# Mutating a nanobody against a Parabacteroides RelE/ParE family toxin

The target was a RelE/ParE family toxin from a type II toxin-antitoxin system of an unclassified Parabacteroides.

Target sequence: MEERRIIWLPRAIEDVEEHCAFLAEVNEKRAEELFNLFFSVTDILISHPYIGAKESFLLDFSACYRYLVVWNNYKIIYEVTKEVIFIHTVWDCRKNPLEITVL

Starting nanobody, numbered sequentially along the chain: QVQLVESGGGLVQVGGSLRLSCVVSGSNAISPYMGWYRQAPGKRREMVADIVSPSDINYAGSVKGRFTISRDNAKKTSYLQMNNVKPEDTGVYYCRLGIRRPYWGQGTQVTVSS

Predicted structure:
């Protein structure tokens, strides 16, 4: 049985770094929990690639984008292809959703 | 406030092995990215190995199959296992944490002798 690979794009890695560094200023243990959660939640996509909801603010793009939510604050925007699941960005839901971008 | 301290460098014979460690301290020192770079005298600093994400680990062609990068997030430590070392591996090895806000260690000398 052939499984898809998960590839975190550079923007998503930078987003994780930014979110975790910001939280670590207030609570380092919670930041470590958030860091680990981003990766454990996305590992679920290997076996359940379509579990995330469709992202309506990206419907103008040719690719179908979906998202998972972490701690009610973060959207993990991802794209499913035949062989790869691309993690495009990790968006803070408290920001304007029209500013969400993908590469 | 963020400090990266490399250790484990030193003199090693050709064909031998050496294990480098990089301990990260300080708040805000959390990133998916950890890397090892090296600089030989008169040359540019080059990437040796990095971990971009848990599933994305890369090696320079000159060390592939001989070196292994790993990390222990609970200990905030990155490791570089250097096996079958060659004279060309001589240089100062630097660890790196982060992409947009990179932090660097001060480096540890590795010298390969016959």
């Amino acid at each position: 049985m052939e499984e898809r690979r998960i590839i975190w794009l550079p923007r998503a890695i930078e987003d994780v770094e930014e979110h975790c560094a910001f939280l670590a200023e207030v609570n380092e243990k919670r930041a470590e929990e958030l860091f680990n959660l981003f990766f454990s939640v996305t590992d679920i996509l290997i076996s359940h690639p379509y579990i995330g909801a469709k992202e309506s603010f990206l419907l103008d793009f040719s690719a179908c984008y979906r998202y998972l939510v972490v701690w009610n604050n973060y959207k993990i925007i991802y794209e499913v292809t035949k062989e790869v699941i691309f993690i495009h960005t990790v968006w803070d839901c408290r920001k304007n959703p029209l500013e969400i971008t993908v590469l | 406030q963020v400090q990266l301290v490399e250790s484990g460098g030193g003199l090693v014979q050709v064909g031998g092995s050496l294990r480098l460690s990089c301990v990260v301290s300080g708040s805000n020192a959390i990133s998916p990215y950890m890397g090892w770079y090296r600089q030989a005298p008169g040359k540019r600093r080059e990437m040796v190995a990095d971990i971009v994400s848990p599933s994305d680990i890369n090696y320079a062609g000159s060390v592939k199959g001989r070196f292994t990068i790993s990390r222990d997030n609970a200990k905030k430590t990155s490791y570089l296992q250097m096996n079958n070392v060659k004279p060309e591996d001589t240089g100062v090895y630097y660890c790196r944490l982060g992409i947009r806000r990179p932090y660097w260690g001060q480096g540890t000398q590795v010298t390969v002798s016959s």

All structures and effects on binding came from computational predictions of the complex, not from measurements.

## Variant 1: S55L

With S55L in CDR2, predicted binding was weaker than for the starting design, which remained the reference. Serine had hydrogen-bonded to the backbone of target I6, in a strand. Leucine is bulkier and its side chain cannot make that bond, but the complex could not be modelled reliably, so the cause was uncertain.

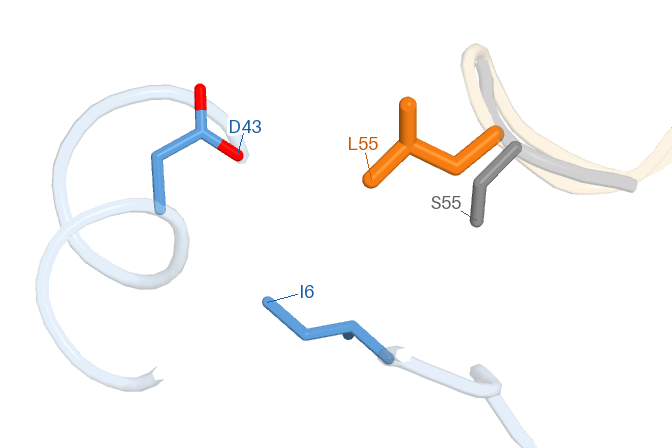
S55L near target I6 and D43, with the old side chain gray, the new one orange and target residues blue. The close-ups each come from a single predicted structure, whose polar contacts are dashed; the text counts only contacts that most of the models share.

## Variant 2: G98H

Predicted affinity fell sharply with G98H in CDR3. The glycine had only grazed target E17, and the histidine variant had no dependable placement. There may have been little room for a side chain, or the loop may have needed glycine's backbone flexibility.

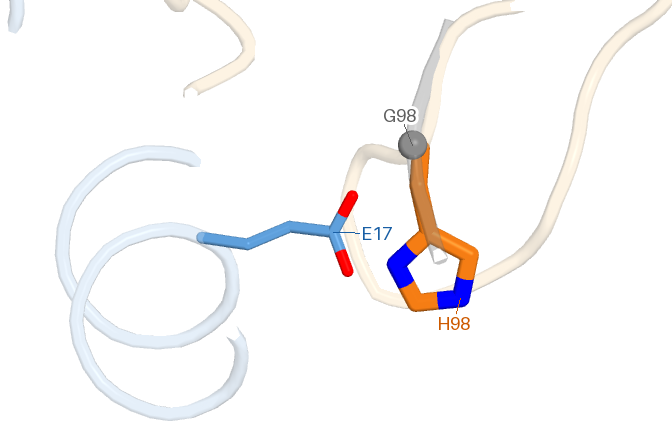
G98H beside target E17, with the variant laid onto the earlier design's pose.

## Variant 3: I30Y + I99F

I30Y in CDR1 and I99F in CDR3 together came out ahead in the prediction, giving a new reference. Y30 kept isoleucine's packing against target C20, A31, E32 and F35, and added packing and a hydrogen bond with target E28. F99 retained the contact with target I13 and the backbone hydrogen bond to E17, while also reaching P10.

Elsewhere, binder N28 lost its hydrogen bond to the target E25 backbone, and framework K76 lost its salt bridge with target E32. The wider reach of the rings plausibly outweighed these losses, though neither mutation could be credited separately.

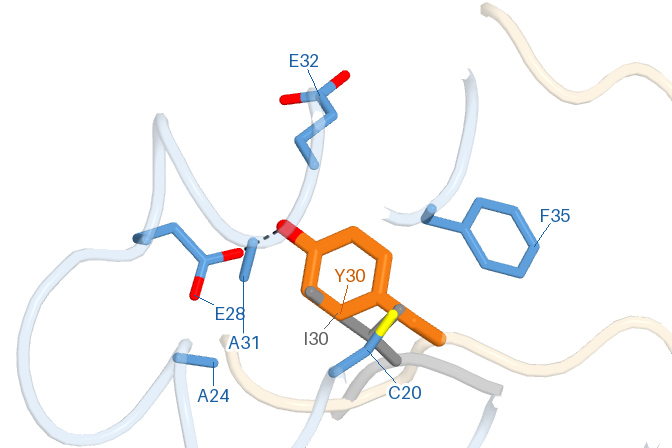
I30Y among target C20, A24, E28, A31, E32 and F35.

## Variant 4: S53N

S53N in CDR2 increased predicted affinity and was carried forward. Serine had rested against target W8, whereas asparagine hydrogen-bonded to the backbone of target I6. Binder V52 took up contact with W8, and binder P54 left target F39. An amide suits the exposed backbone of a strand, which may explain the gain.

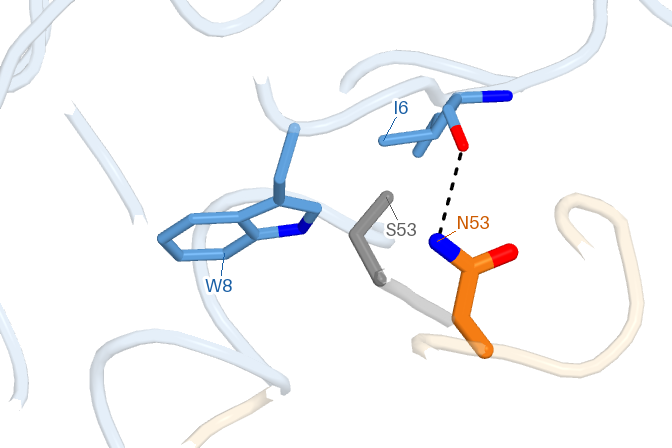
S53N near target I6 and W8, with the old binder laid onto the new pose.

## Variant 5: Y30F + S55G

Combining Y30F in CDR1 with S55G in CDR2 left predicted binding about the same, and the reference stood. F30 kept tyrosine's packing without the hydrogen bond to target E28. G55 made no lasting contact, whereas serine had touched target R5 and hydrogen-bonded with R5 and I6.

Binder N53 also lost its bond to I6, but it now met target F39, and binder V52 met target I13. This packing may have offset the missing polar contacts.

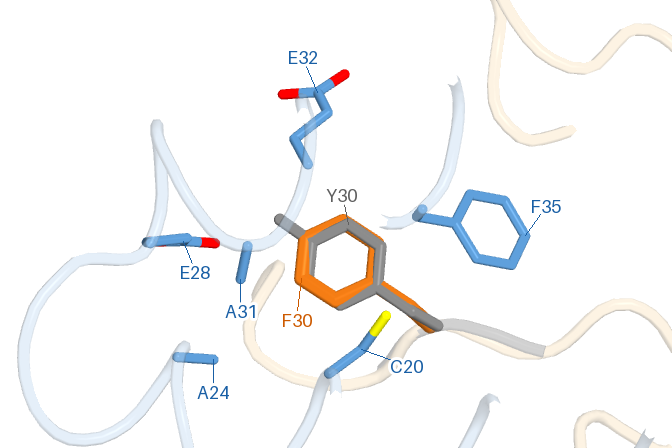
Y30F among target C20, A24, E28, A31, E32 and F35.

## Variant 6: N28F

N28F in CDR1 came out far behind in the prediction. Asparagine had packed against target A24 and bonded through its backbone to target E28, while phenylalanine only brushed them. The hydrogen bonds from binder Y30 to target E28 and from binder S55 to target R5 also disappeared, suggesting a disturbance that spread beyond CDR1.

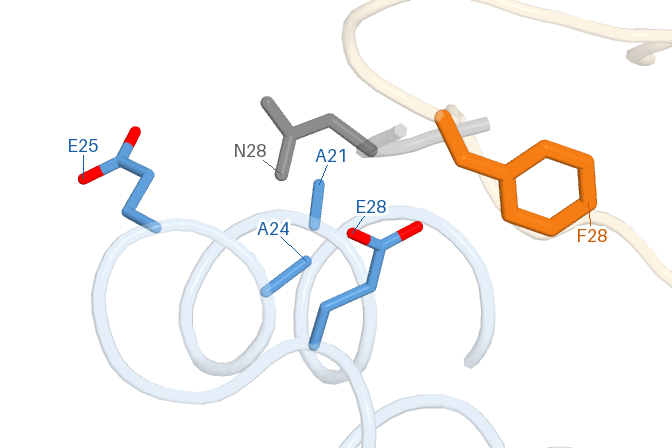
N28F near target A21, A24, E25 and E28.

## Variant 7: N28Y

Predicted affinity was essentially unchanged by N28Y, so asparagine stayed. Tyrosine lay against target A24 and E25, perhaps making up for the lost backbone bond to target E28. Its hydroxyl may suit this acidic patch better than phenylalanine's bare ring.

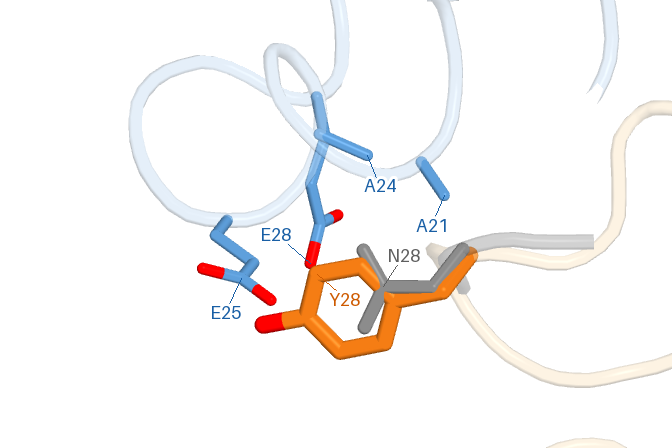
N28Y near target A21, A24, E25 and E28.

## Variant 8: Y30F + S31Y

The CDR1 pair Y30F + S31Y made predicted binding much weaker. No trustworthy pose emerged. In the reference, Y30 had hydrogen-bonded to target E28 and S31 to target E17. Removing the first hydroxyl and putting a large ring in serine's place could have disrupted both bonds, but the effects could not be separated.

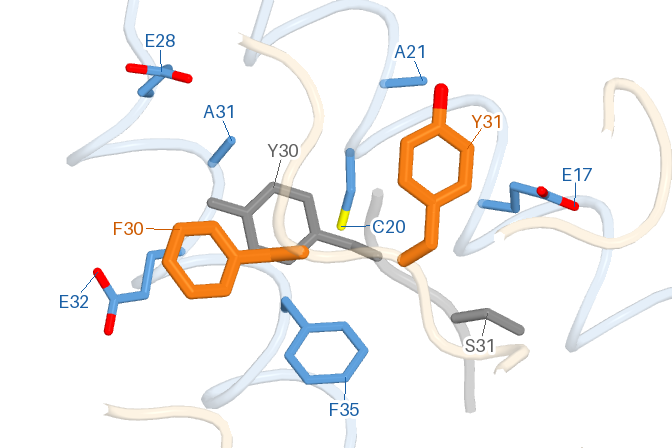
Y30F + S31Y with target E17, C20, A21, E28, A31, E32 and F35.

## Variant 9: S55A

S55A in CDR2 came out level in the prediction and was not kept. Alanine gave up serine's contacts with target R5 and I6, and binder N53 lost its bond to I6. In exchange, binder V52, N53 and P54 settled against target I13, F39 and I6, respectively. With a small residue here, the loop seemed able to trade hydrogen bonds for packing.

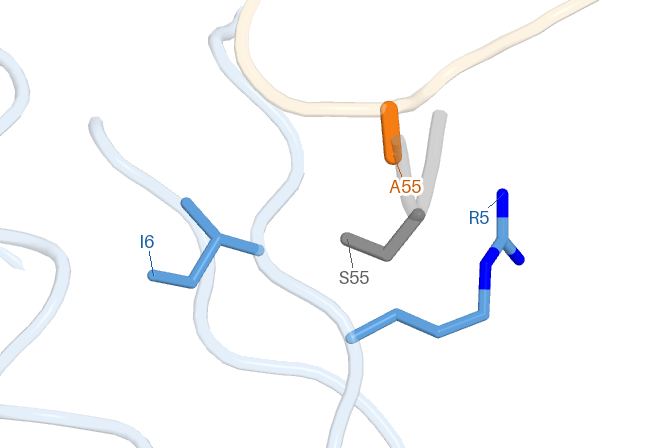
S55A beside target R5 and I6.

## Variant 10: S55W

Predicted affinity decreased with S55W. Tryptophan packed against target I6 and I46, but the hydrogen bonds from binder positions 53 and 55 to the strand were gone. Binder V52 and N53 gained the same packing as with alanine, so the extra bulk was a likelier problem than the lost bonds alone.

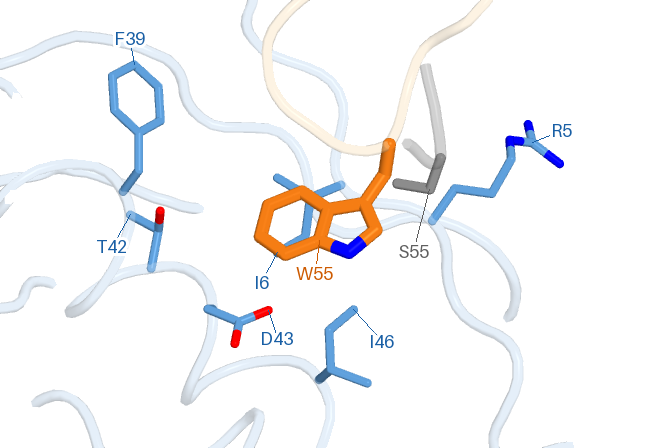
S55W with target R5, I6, F39, T42, D43 and I46.

## Variant 11: Y30G + F99L

Y30G in CDR1 with F99L in CDR3 was expected to reduce affinity greatly. The prediction gave no convincing arrangement of the complex. Glycine removed the side chain that had spanned target C20, E28, A31, E32 and F35, and leucine replaced the ring on target P10 and I13. Lost packing at either site could have contributed.

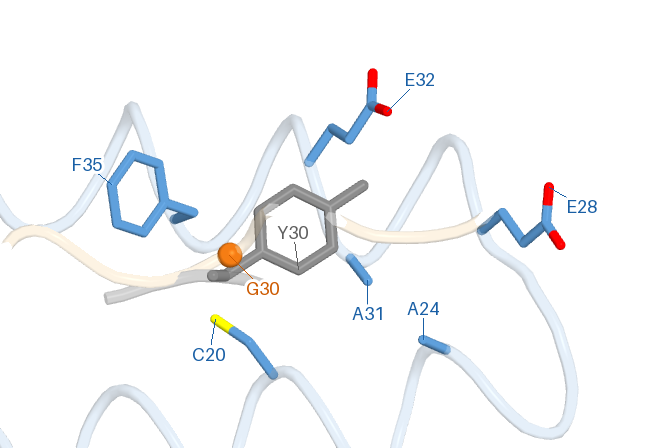
Y30G among target C20, A24, E28, A31, E32 and F35.

## Variant 12: S31N + N53R

With S31N in CDR1 and N53R in CDR2, predicted affinity fell steeply. N31 still touched target E17 but lacked serine's hydrogen bond. R53 formed a salt bridge with target D43 and leaned on I6 without bonding to its backbone.

Binder Y30 also shifted its hydrogen bond from target E28 to E32 and lost contact with C20 and A31. The salt bridge and some added packing by binder P32 and V52 apparently could not compensate.

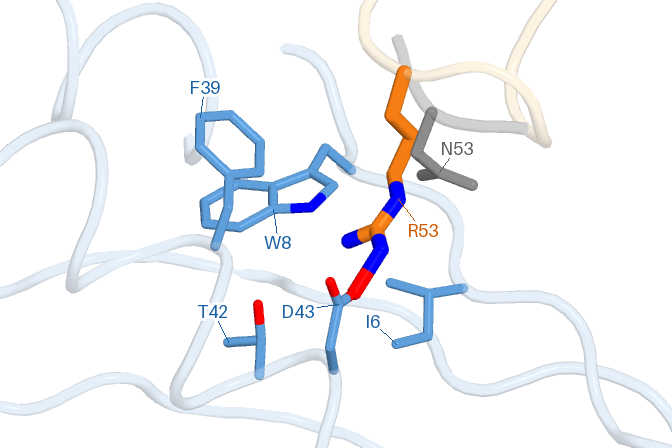
N53R near target I6, W8, F39, T42 and D43.

## Variant 13: G98L + F99L

The CDR3 pair G98L + F99L finished far behind the reference in the prediction. Without a reliable pose, the new contacts were unknown. As with histidine, a side chain at 98 might have distorted the backbone facing target E17, although losing the F99 ring could also have mattered.

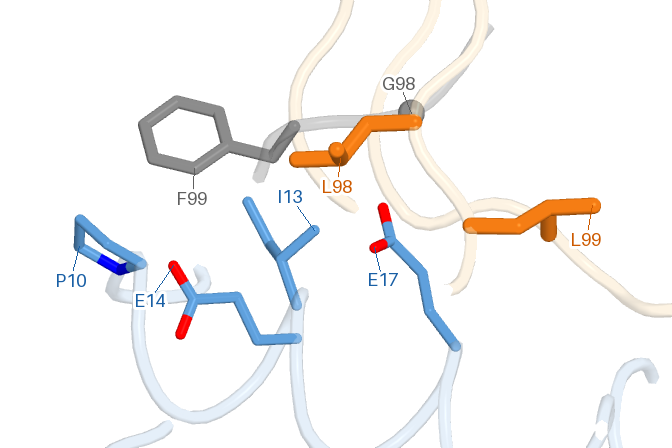
G98L + F99L near target P10, I13, E14 and E17, with the variant laid onto the earlier design's pose.

## Variant 14: S55N

S55N in CDR2 weakened predicted binding. Asparagine stayed against target R5 but made none of serine's hydrogen bonds to R5 and I6. Since alanine had been tolerated without them, the larger side chain probably fitted poorly, even though it was polar.

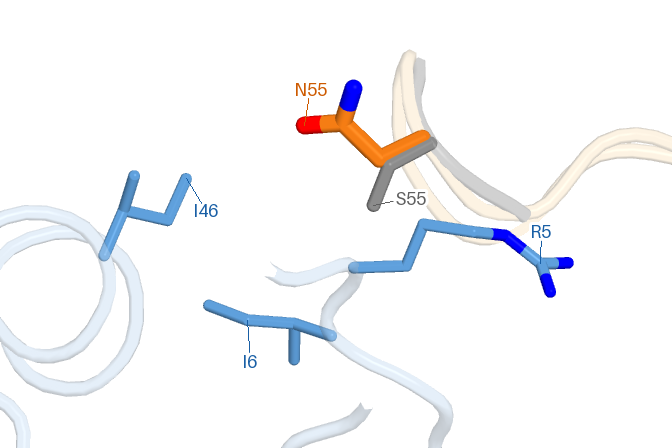
S55N beside target R5, I6 and I46.

## Variant 15: N53T + F99L

A large decrease in predicted affinity followed N53T in CDR2 plus F99L in CDR3. Threonine exchanged the bond to the target I6 backbone for packing against W8, I13 and F39. Leucine kept target I13 and the backbone bond to E17 but no longer reached P10.

In CDR1, Y30 moved toward target A24 and bonded to the backbone of E28 instead, while binder P32 lost target V16. Either mutation might have caused this rearrangement.

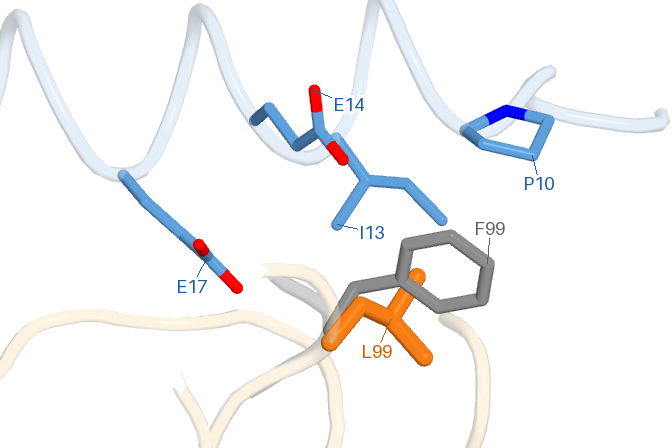
F99L with target P10, I13, E14 and E17.

## Variant 16: Y30W

Predicted binding was much weaker with Y30W in CDR1. Tryptophan still hydrogen-bonded to target E28 and touched C20, E32 and F35, but it lost tyrosine's packing on E28 and A31. Binder S55 also let go of target R5. The larger ring may have changed how the whole nanobody sat.

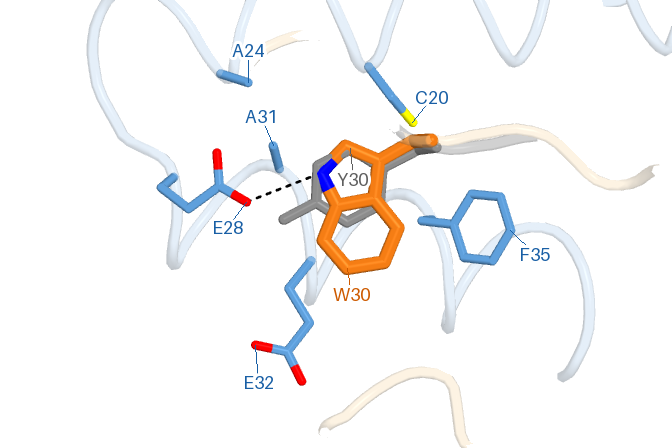
Y30W among target C20, A24, E28, A31, E32 and F35.

## Variant 17: P32L

Predicted affinity rose with P32L in CDR1, and this variant became the reference. Proline had contacted target I13, V16, F35 and F39, and leucine swapped I13 for W8 while keeping the rest. Its longer, flexible side chain plausibly fitted this hydrophobic patch better. Binder N53 also gained contact with target T42, and binder R100 formed a salt bridge with target E18.

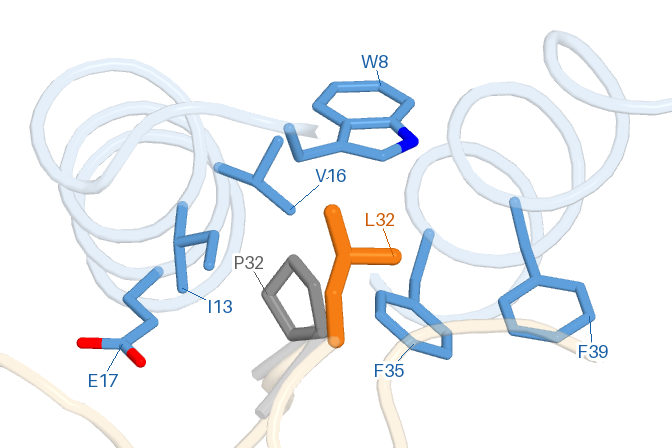
P32L among target W8, I13, V16, E17, F35 and F39.

## Variant 18: Y30I

Y30I, which restored the original CDR1 residue, was expected to reduce affinity severely. No reliable pose was found, although the starting design had accommodated isoleucine. Tyrosine's packing and hydrogen bond with target E28 may have become important to the arrangement reached by this stage.

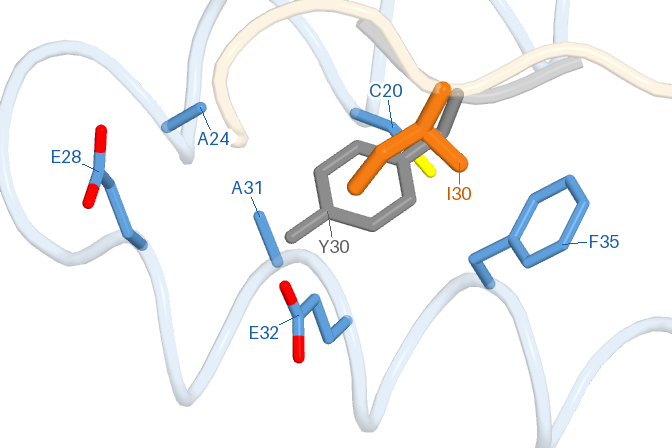
Y30I among target C20, A24, E28, A31, E32 and F35.

## Variant 19: Y30F

On its own, Y30F came out far behind in the prediction. It removed only the hydroxyl that bonded to target E28, yet the binder could no longer be placed with confidence. The same mutation had been tolerated alongside S55G, before P32L, so the hydroxyl's value seemed to depend on the surrounding sequence.

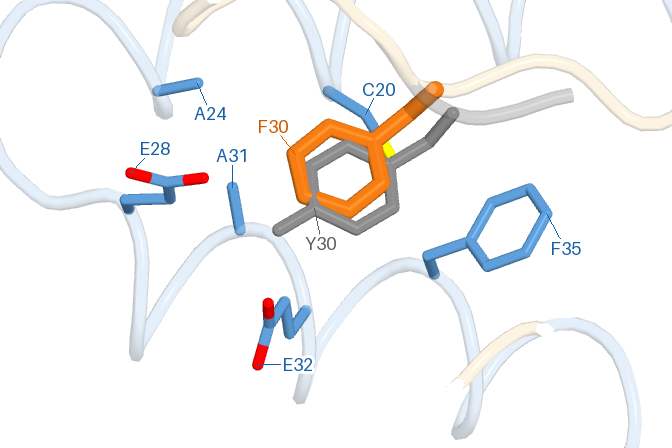
Y30F with target C20, A24, E28, A31, E32 and F35.

## The final design and what the target favors

The best design carried I30Y + P32L + S53N + I99F. Its predicted binding was far stronger than that of the starting nanobody, and its interface was modelled with confidence.

Final sequence: QVQLVESGGGLVQVGGSLRLSCVVSGSNAYSLYMGWYRQAPGKRREMVADIVNPSDINYAGSVKGRFTISRDNAKKTSYLQMNNVKPEDTGVYYCRLGFRRPYWGQGTQVTVSS

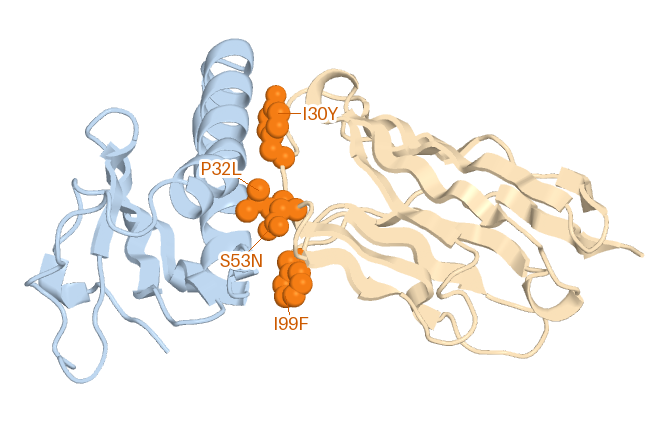
The final complex, with the target pale blue, the binder pale orange and side chains that differ from the start as orange spheres.

Against the target's helices, the predictions favored tyrosine at binder position 30, combining broad packing with a hydrogen bond to target E28, and leucine at 32, against target W8, V16, F35 and F39. Target E17 was held by the small, polar binder S31 and the backbones of binder F99 and R100, with the arginine also pairing with target E18. Phenylalanine at 99 covered target P10 and I13, although that position was never changed alone.

Along the target's strand, the predictions favored asparagine at binder position 53, bonding to the I6 backbone, and a small residue at 55, where serine and alanine fared alike.

They argued against leucine, tryptophan or asparagine at binder position 55, phenylalanine at 28, bulky replacements for G98, and replacing Y30 once L32 was present. Larger residues at 31, arginine or threonine at 53 and leucine at 99 also looked unfavorable, but that evidence came only from paired mutations.